# Side-chain preferences of a nanobody modelled against a PIN domain protein

The target is a PIN domain-containing protein from Cyclobacteriaceae, possibly a single domain of it: MALKVFFDANVLLDFFLDRSEQSNELTRIFQWVDEGKISGYWSISVIQICSYYICKAKGVAIGKELLELMLEKFALISGDRHTVTVALKSSQSDIEDAIHYFMALENGIDIILTSDQDFQKLSSNSLRILSVKELETFCSAHF

The starting binder is a 113-residue nanobody (VHH): DVQLQASGGGSVQAGGSLRLSCVASQNVDDFPITGWYRQVPGSQRERVALIFNGRPFYAGSVEGRFTISRDNAKNSIYLQMNNLKPEDSAVYYCRALNGGSYWGQGTQVTVSS

Here is the predicted structure of the unmutated complex.
Amino acid sequence: MALKVFFDANVLLDFFLDRSEQSNELTRIFQWVDEGKISGYWSISVIQICSYYICKAKGVAIGKELLELMLEKFALISGDRHTVTVALKSSQSDIEDAIHYFMALENGIDIILTSDQDFQKLSSNSLRILSVKELETFCSAHF
Amino acid sequence: DVQLQASGGGSVQAGGSLRLSCVASQNVDDFPITGWYRQVPGSQRERVALIFNGRPFYAGSVEGRFTISRDNAKNSIYLQMNNLKPEDSAVYYCRALNGGSYWGQGTQVTVSS
């Protein structure tokens, strides 16, 4: 079974807008998505954030093509009333991170890929939250 | 205006190979996205492969069999198609995308069993 990875909007923007010092690591991760070793996931909120910044930087025609490409490559997951309810009852003060965390758990995600170091502190055996470099290193050792 | 000239289509037996070429009237580096699309009569045109930021992306149905590349010196985009299957039969179109969207004329690929 492929490794199920939820991609944070900023990671995707770093890839599409070529904004990251970890460009080689991102390229390898996306190669593993193409090879089916990583199953990539995103949400409506990630799509909304990506659409805004990609279209602003590259124009609407480019933005639409890249988002259509990503819809072919990534599976869409969502939360519901339960997701938000458990996030609000949790001890996590960052409500957005909590919603993403519980949404990922409820959808059987193995890893959240993010550059947010505070979010990474929520990492556990049930749901790991890794940086680009950490994911690349993990996958290089196991693929 | 941007002009794209596609060529290299033809008829082959299943398992065969073809190489499609597309020559642009201006520098291909001016286009963040260049790629190949295909269309079977009665269906929507579908993405086969594209290059964005120097990185290739492939439809799942062609992954591992097709290779897209660019030759900036020749202002050309190529599609190497290996291990062809009857379901790859279609008209193939090259495309270049910046603020506008530009299409080449199609080239027919026919794969017989």

The site is largely helical. One side comprises target F15, F16 and L17, the loop residue D18, and S23 and T27. The other runs from K58 to K73, mixing hydrophobic A61, I62, L66 and L69 with acidic E65, E68 and E72. The binder's CDR2 initially lies against F15, F16, L66 and L69, while CDR1 and CDR3 meet around I62 and E65. Binder R47 forms salt bridges with the glutamates, Y37 and R95 also engage E65, and the backbone of Y58 hydrogen-bonds to K73.

All structures and binding effects described here are inferred by computation, and none has been observed experimentally. Residues are numbered sequentially along each chain, without an antibody numbering scheme. Each round mutates the working design, the best binder so far, and is judged against it.

## 1. G99S

Binder G99, in CDR3, has no lasting contact with the target. Its replacement by serine is favored by the calculation, and G99S enters the working design. The serine only grazes target A61. Elsewhere, binder R55 gains a hydrogen bond to the backbone of target F15, while binder E63 comes near the like-charged target D34. Serine may steady the loop, but its own contact explains little.

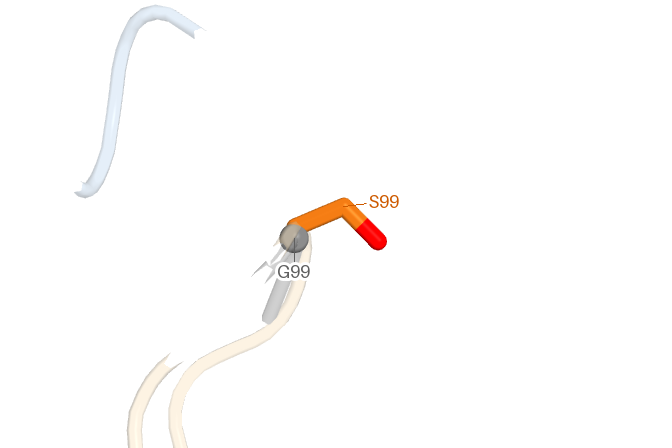
G99S is shown with the old residue in gray and the new in orange; target residues, blue in the close-ups, are too distant to be drawn here. Here and below, any dashes link polar atoms that lie close in one sampled model; the text counts only contacts that most of the models share.

## 2. I33T

In CDR1, I33 rests against target I62, E65 and L66. The calculation strongly disfavors threonine here, so isoleucine stays. T33 keeps only a marginal contact with I62. Being shorter and more polar, it probably leaves this hydrophobic stretch of helix poorly covered.

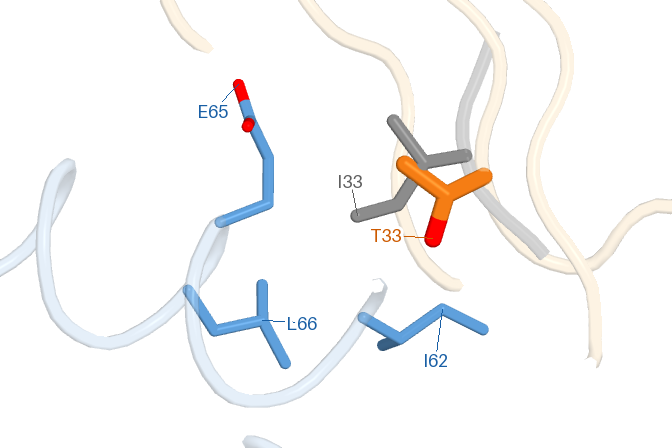
I33T is shown with target I62, E65 and L66.

## 3. L97E

This round places glutamate at L97, a CDR3 residue lying on target A61, I62 and E65. The mutation is strongly disfavored and is discarded. No reliable binding arrangement emerges, so new contacts cannot be assigned. A plausible cause is that it both removes hydrophobic packing and brings a negative charge toward E65.

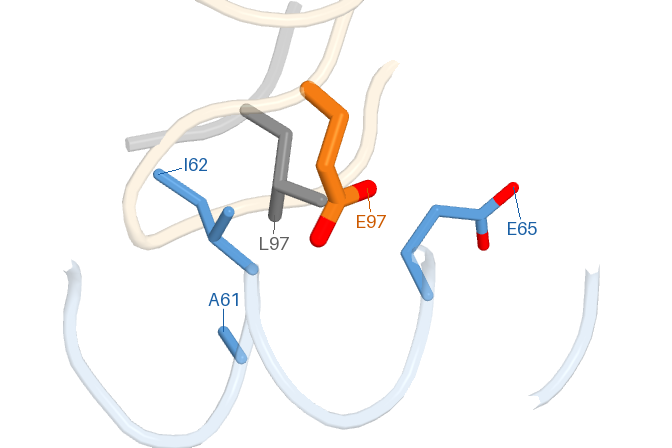
L97E is shown with target A61, I62 and E65.

## 4. N53A + R55M

Both positions belong to CDR2. N53 hydrogen-bonds to the backbone of target F16. R55 lies against target F15, hydrogen-bonds to its backbone and to T27, and forms a salt bridge with D18. The pair is heavily disfavored by the calculation and is not kept.

The binder shifts on the target: A53 now meets F15 and F30, and M55 reaches F30, V33, D34 and K73. Binder L50 and F52 gain packing, but CDR1 loses its hold on target I62 and E65. The polar side chains may help keep the binder in register, although their separate roles cannot be resolved.

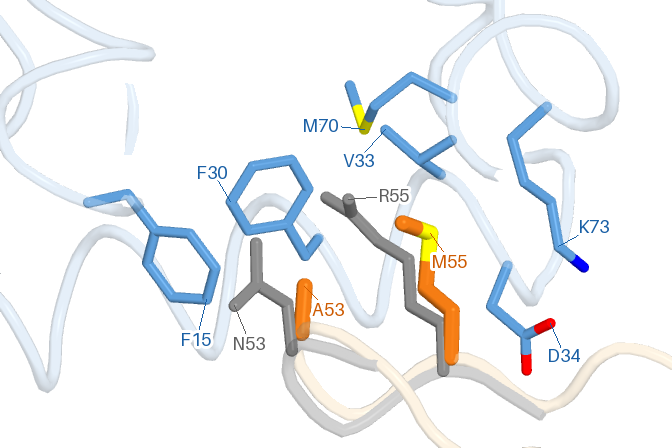
N53A + R55M is shown with the old binder laid onto the new pose, beside target F15, F30, V33, D34, M70 and K73.

## 5. P32G

P32, in CDR1, sits against target I62. Glycine is favored in its place, and the working design now carries P32G + G99S. G32 makes only slight contact with I62, so packing does not account for the gain. Removing the proline ring may let the loop settle more comfortably.

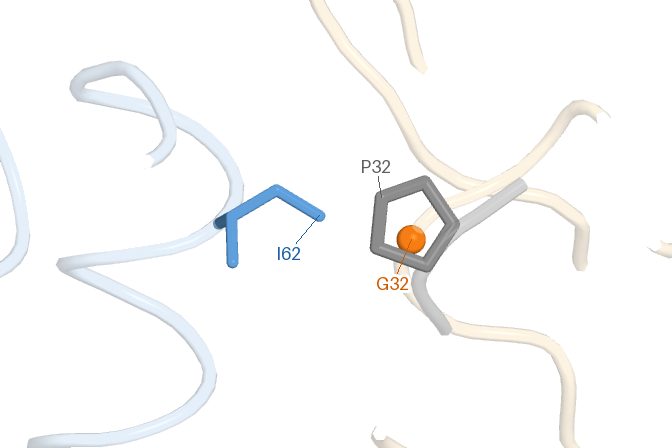
P32G is shown with target I62.

## 6. F52L

The ring of F52, in CDR2, contacts target F16, K58, I62 and L66. The calculation disfavors leucine, and phenylalanine is retained. L52 still meets F16 and L66 but no longer K58 or I62, and binder R55 loses a hydrogen bond it has been making to target S23. An aromatic ring seems to fill this space better than a smaller, branched side chain.

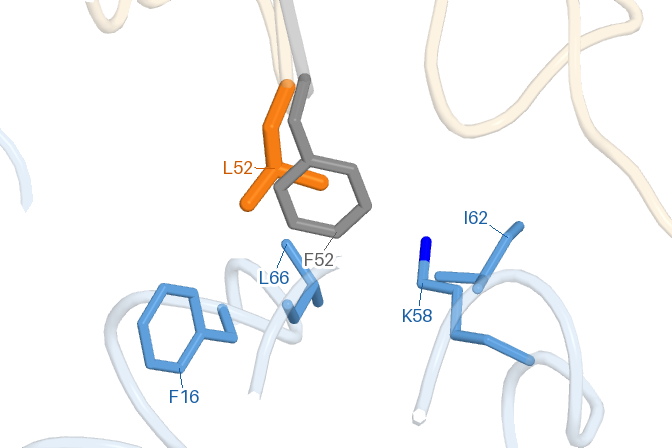
F52L is shown with target F16, K58, I62 and L66.

## 7. L50Y + S99M

L50, in CDR2, lightly brushes target E65 and L69, while S99 grazes A61. Enlarging both is strongly disfavored, and the working design stands. The complex cannot be modelled with confidence. Crowding at either position is conceivable, but neither mutation can be singled out.

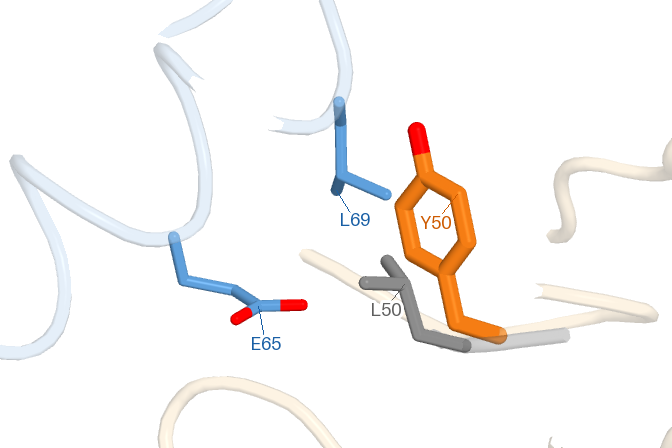
L50Y, one mutation of the pair, is shown with target E65 and L69.

## 8. L50V + R55V

Valine replaces both L50, with its light contacts to target E65 and L69, and R55, which engages F15, D18 and S23. The calculation disfavors the combination, which is dropped.

V50 rests on L69, and V55 on F15, T27, F30 and Q31. Binder F52 and N53 gain contact with F15, with N53 moving its hydrogen bond from the backbone of F16 to that of F15. The added packing may not repay the loss of arginine's polar interactions, though L50V could also contribute.

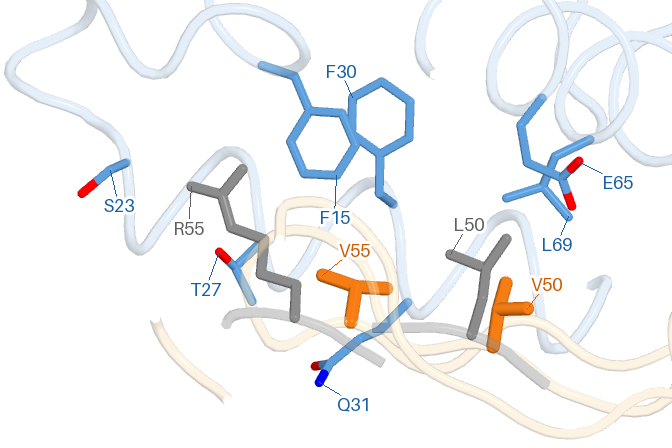
L50V + R55V is shown with target F15, S23, T27, F30, Q31, E65 and L69.

## 9. F57V

F57, in CDR2, spans target F15 and L69. Valine is disfavored here and is not adopted. V57 touches L69 and K73 but loses F15, which binder F52 now contacts. The larger ring is probably needed to bridge the two hydrophobic parts of the site.

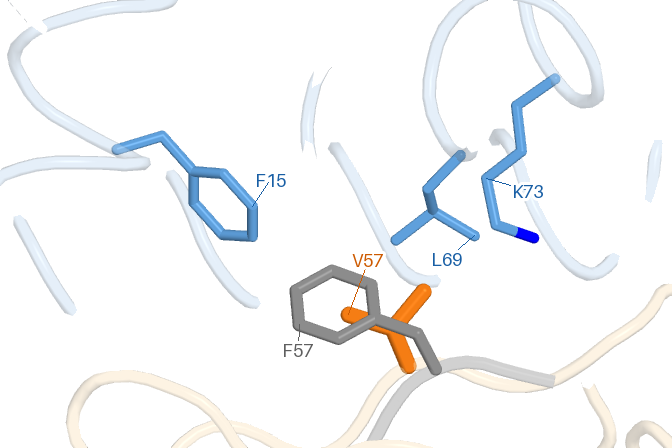
F57V is shown with target F15, L69 and K73.

## 10. N53D

Aspartate replaces N53, which hydrogen-bonds to the backbone of target F16. The calculation is essentially indifferent, and asparagine remains. D53 loses that bond and sits near the like-charged target D18. Binder R55 gives up its F15 packing and its links to D18 and S23, but bonds to the F16 backbone, while binder F57 gains packing on F16. These exchanges may roughly cancel.

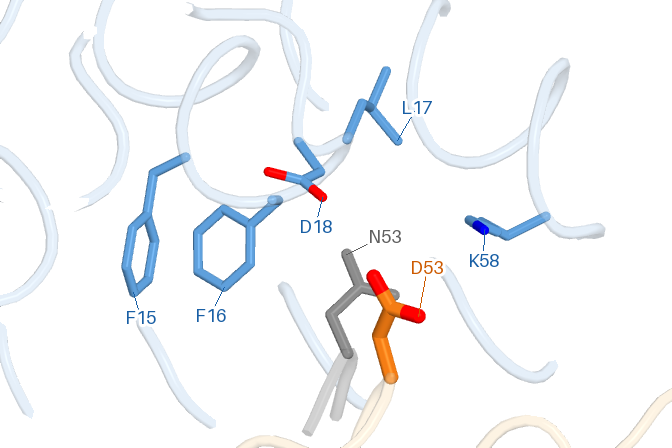
N53D is shown with target F15, F16, L17, D18 and K58.

## 11. N53R

The same asparagine, with its bond to the target's F16 backbone, now becomes arginine. This mutation is strongly disfavored and is set aside. R53 hydrogen-bonds to the F15 backbone and lies against D18, forming a salt bridge, while binder R55 loses that same bond and bridge. The long side chain seems to displace its neighbor, so an attractive new charge pair adds nothing.

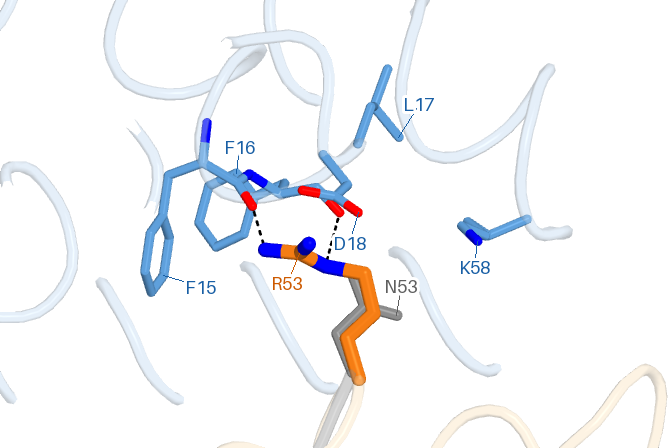
N53R is shown with target F15, F16, L17, D18 and K58.

## 12. N53Y

Tyrosine is tried in place of N53 and its bond to the target's F16 backbone. Again the calculation strongly disfavors the change, and N53 stays. Y53 leans on target K58 without replacing the hydrogen bond, and binder R47 loses its packing on L69. Together with the arginine result, this suggests that bulky side chains fit poorly here.

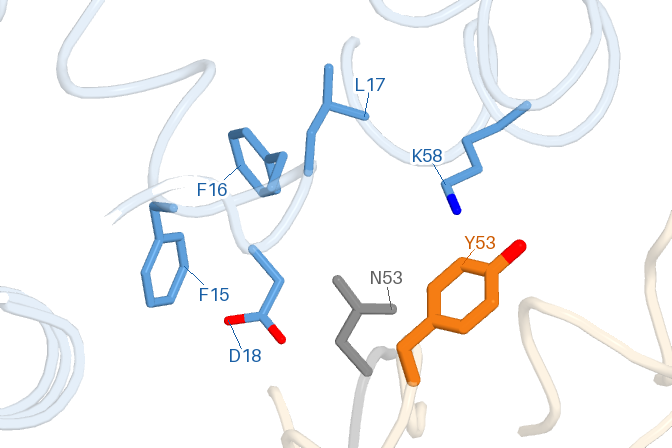
N53Y is shown with target F15, F16, L17, D18 and K58.

## 13. T34V + F52Y

T34, in CDR1, has no persistent target contact, whereas F52 meets F16, K58, I62 and L66. The pair is favored by the calculation and joins P32G + G99S in the working design.

V34 also stays clear of the target. Y52 keeps the packing on F16 and L66, loses K58 and I62, and adds a hydrogen bond to the F16 backbone, while binder L50 settles against E65. A ring that both packs and hydrogen-bonds is a plausible advantage, but V34 could act within the binder, and the credit cannot be divided.

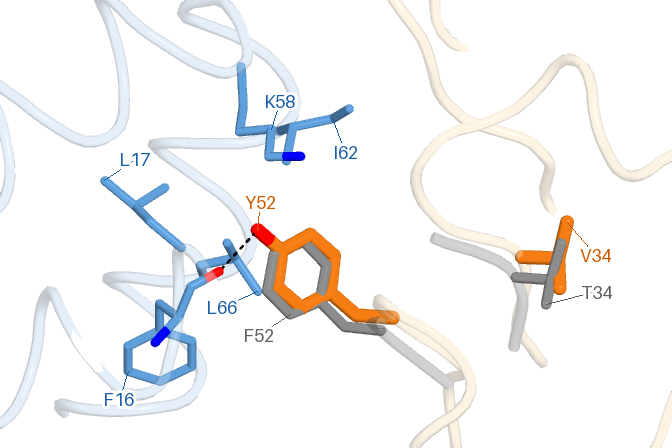
T34V + F52Y is shown with target F16, L17, K58, I62 and L66.

## 14. D29E

D29 lies in CDR1 without a stable contact to the target. Glutamate is neither favored nor disfavored, so the working design is unchanged. E29 finds no partner either, consistent with a conservative change outside the interface.

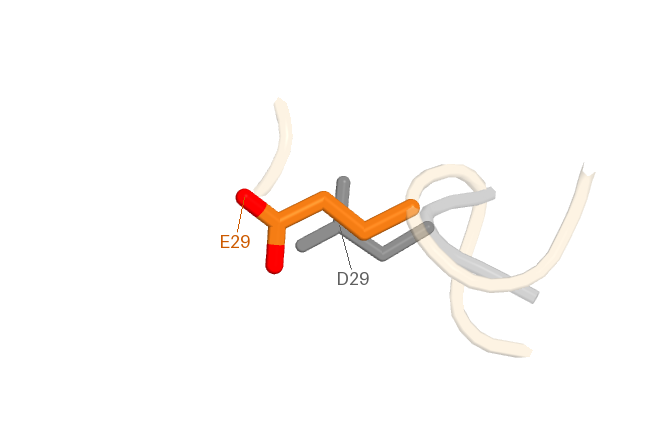
D29E is shown, with no target residue near enough to be drawn.

## 15. Y52L + R95E

Y52 rests on target F16 and L66 and bonds to the F16 backbone, while R95, in CDR3, forms a salt bridge with E65. The calculation heavily disfavors mutating them to leucine and glutamate, and both are left as they were. No dependable model of the complex results. Leucine at 52 is already disfavored in round 6, and reversing the charge facing E65 probably adds repulsion, although R95E is not tested alone.

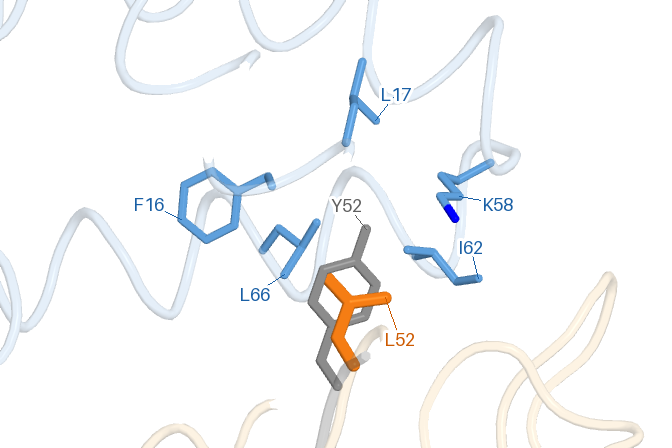
Y52L, one mutation of the pair, is shown with target F16, L17, K58, I62 and L66.

## 16. N53S

In the working design, N53 now hydrogen-bonds to target D18 as well as the F16 backbone. Serine makes no appreciable difference to the calculation and is not carried forward. S53 keeps only the bond to D18. As with aspartate, losing the backbone bond is tolerated, suggesting that compact size matters more than that bond.

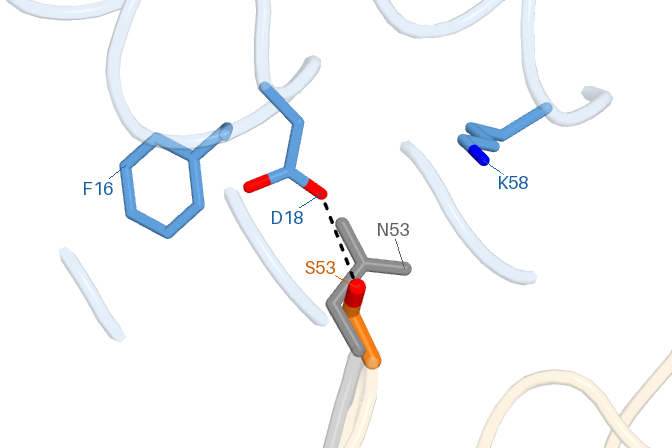
N53S is shown with target F16, D18 and K58.

## 17. P56A

P56 sits between R55 and F57 in CDR2 but makes no sustained target contact. The calculation shows no real preference for alanine, and proline is kept. A56 likewise stays out of contact, and the loop apparently does not depend on proline's rigidity.

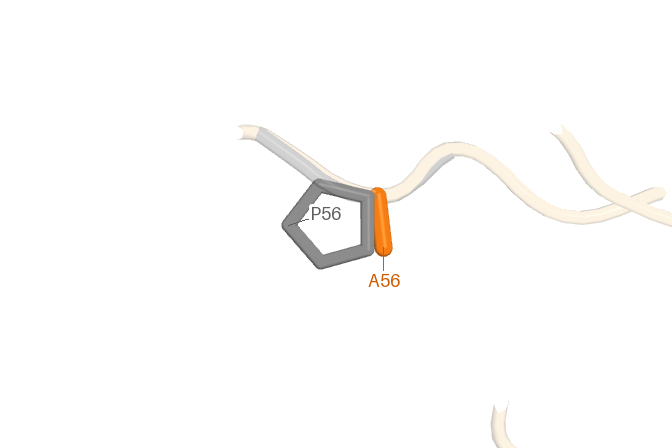
P56A is shown, with no target residue near enough to be drawn.

## The resulting design and what the target prefers

The best design overall is the one from round 13, carrying P32G + T34V + F52Y + G99S: DVQLQASGGGSVQAGGSLRLSCVASQNVDDFGIVGWYRQVPGSQRERVALIYNGRPFYAGSVEGRFTISRDNAKNSIYLQMNNLKPEDSAVYYCRALNSGSYWGQGTQVTVSS

Its interface is modelled with confidence, and the calculation strongly favors it over the starting binder.

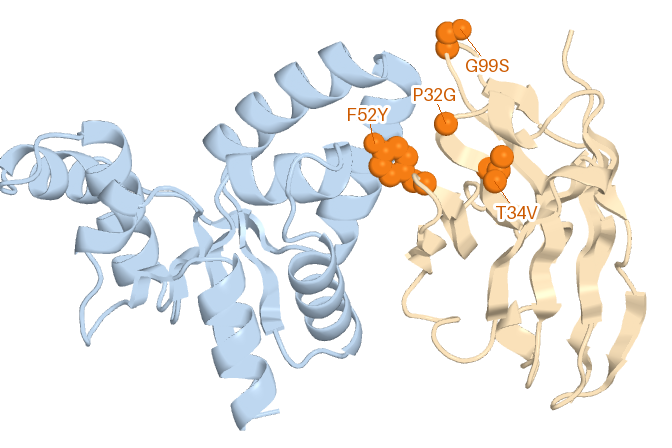
The final complex is shown with the target in pale blue, the binder in pale orange and the side chains that differ from the start as orange spheres.

The predictions favor hydrophobic coverage by binder I33 and L97 around target I62, and aromatic rings at binder positions 52 and 57, over target F16 and L66 and target F15 and L69 respectively. The best design has tyrosine at 52, introduced alongside V34, and glycine at 32 and serine at 99 are each favored at the margins.

Around this core, the favored designs keep binder R47, R95 and Y37 facing target E65, with R47 also reaching E68 and E72, and the Y58 backbone bonded to K73. They also keep R55 near target F15 and D18, though it is replaced only in paired mutations. Position 53 suits a compact polar residue, while 29 and 56 tolerate the changes tried.

The predictions argue against negative charge facing E65, a short polar residue at 33, smaller aliphatic replacements for the rings, bulk at 53, enlarging 50 and 99 together, and making both 53 and 55 nonpolar.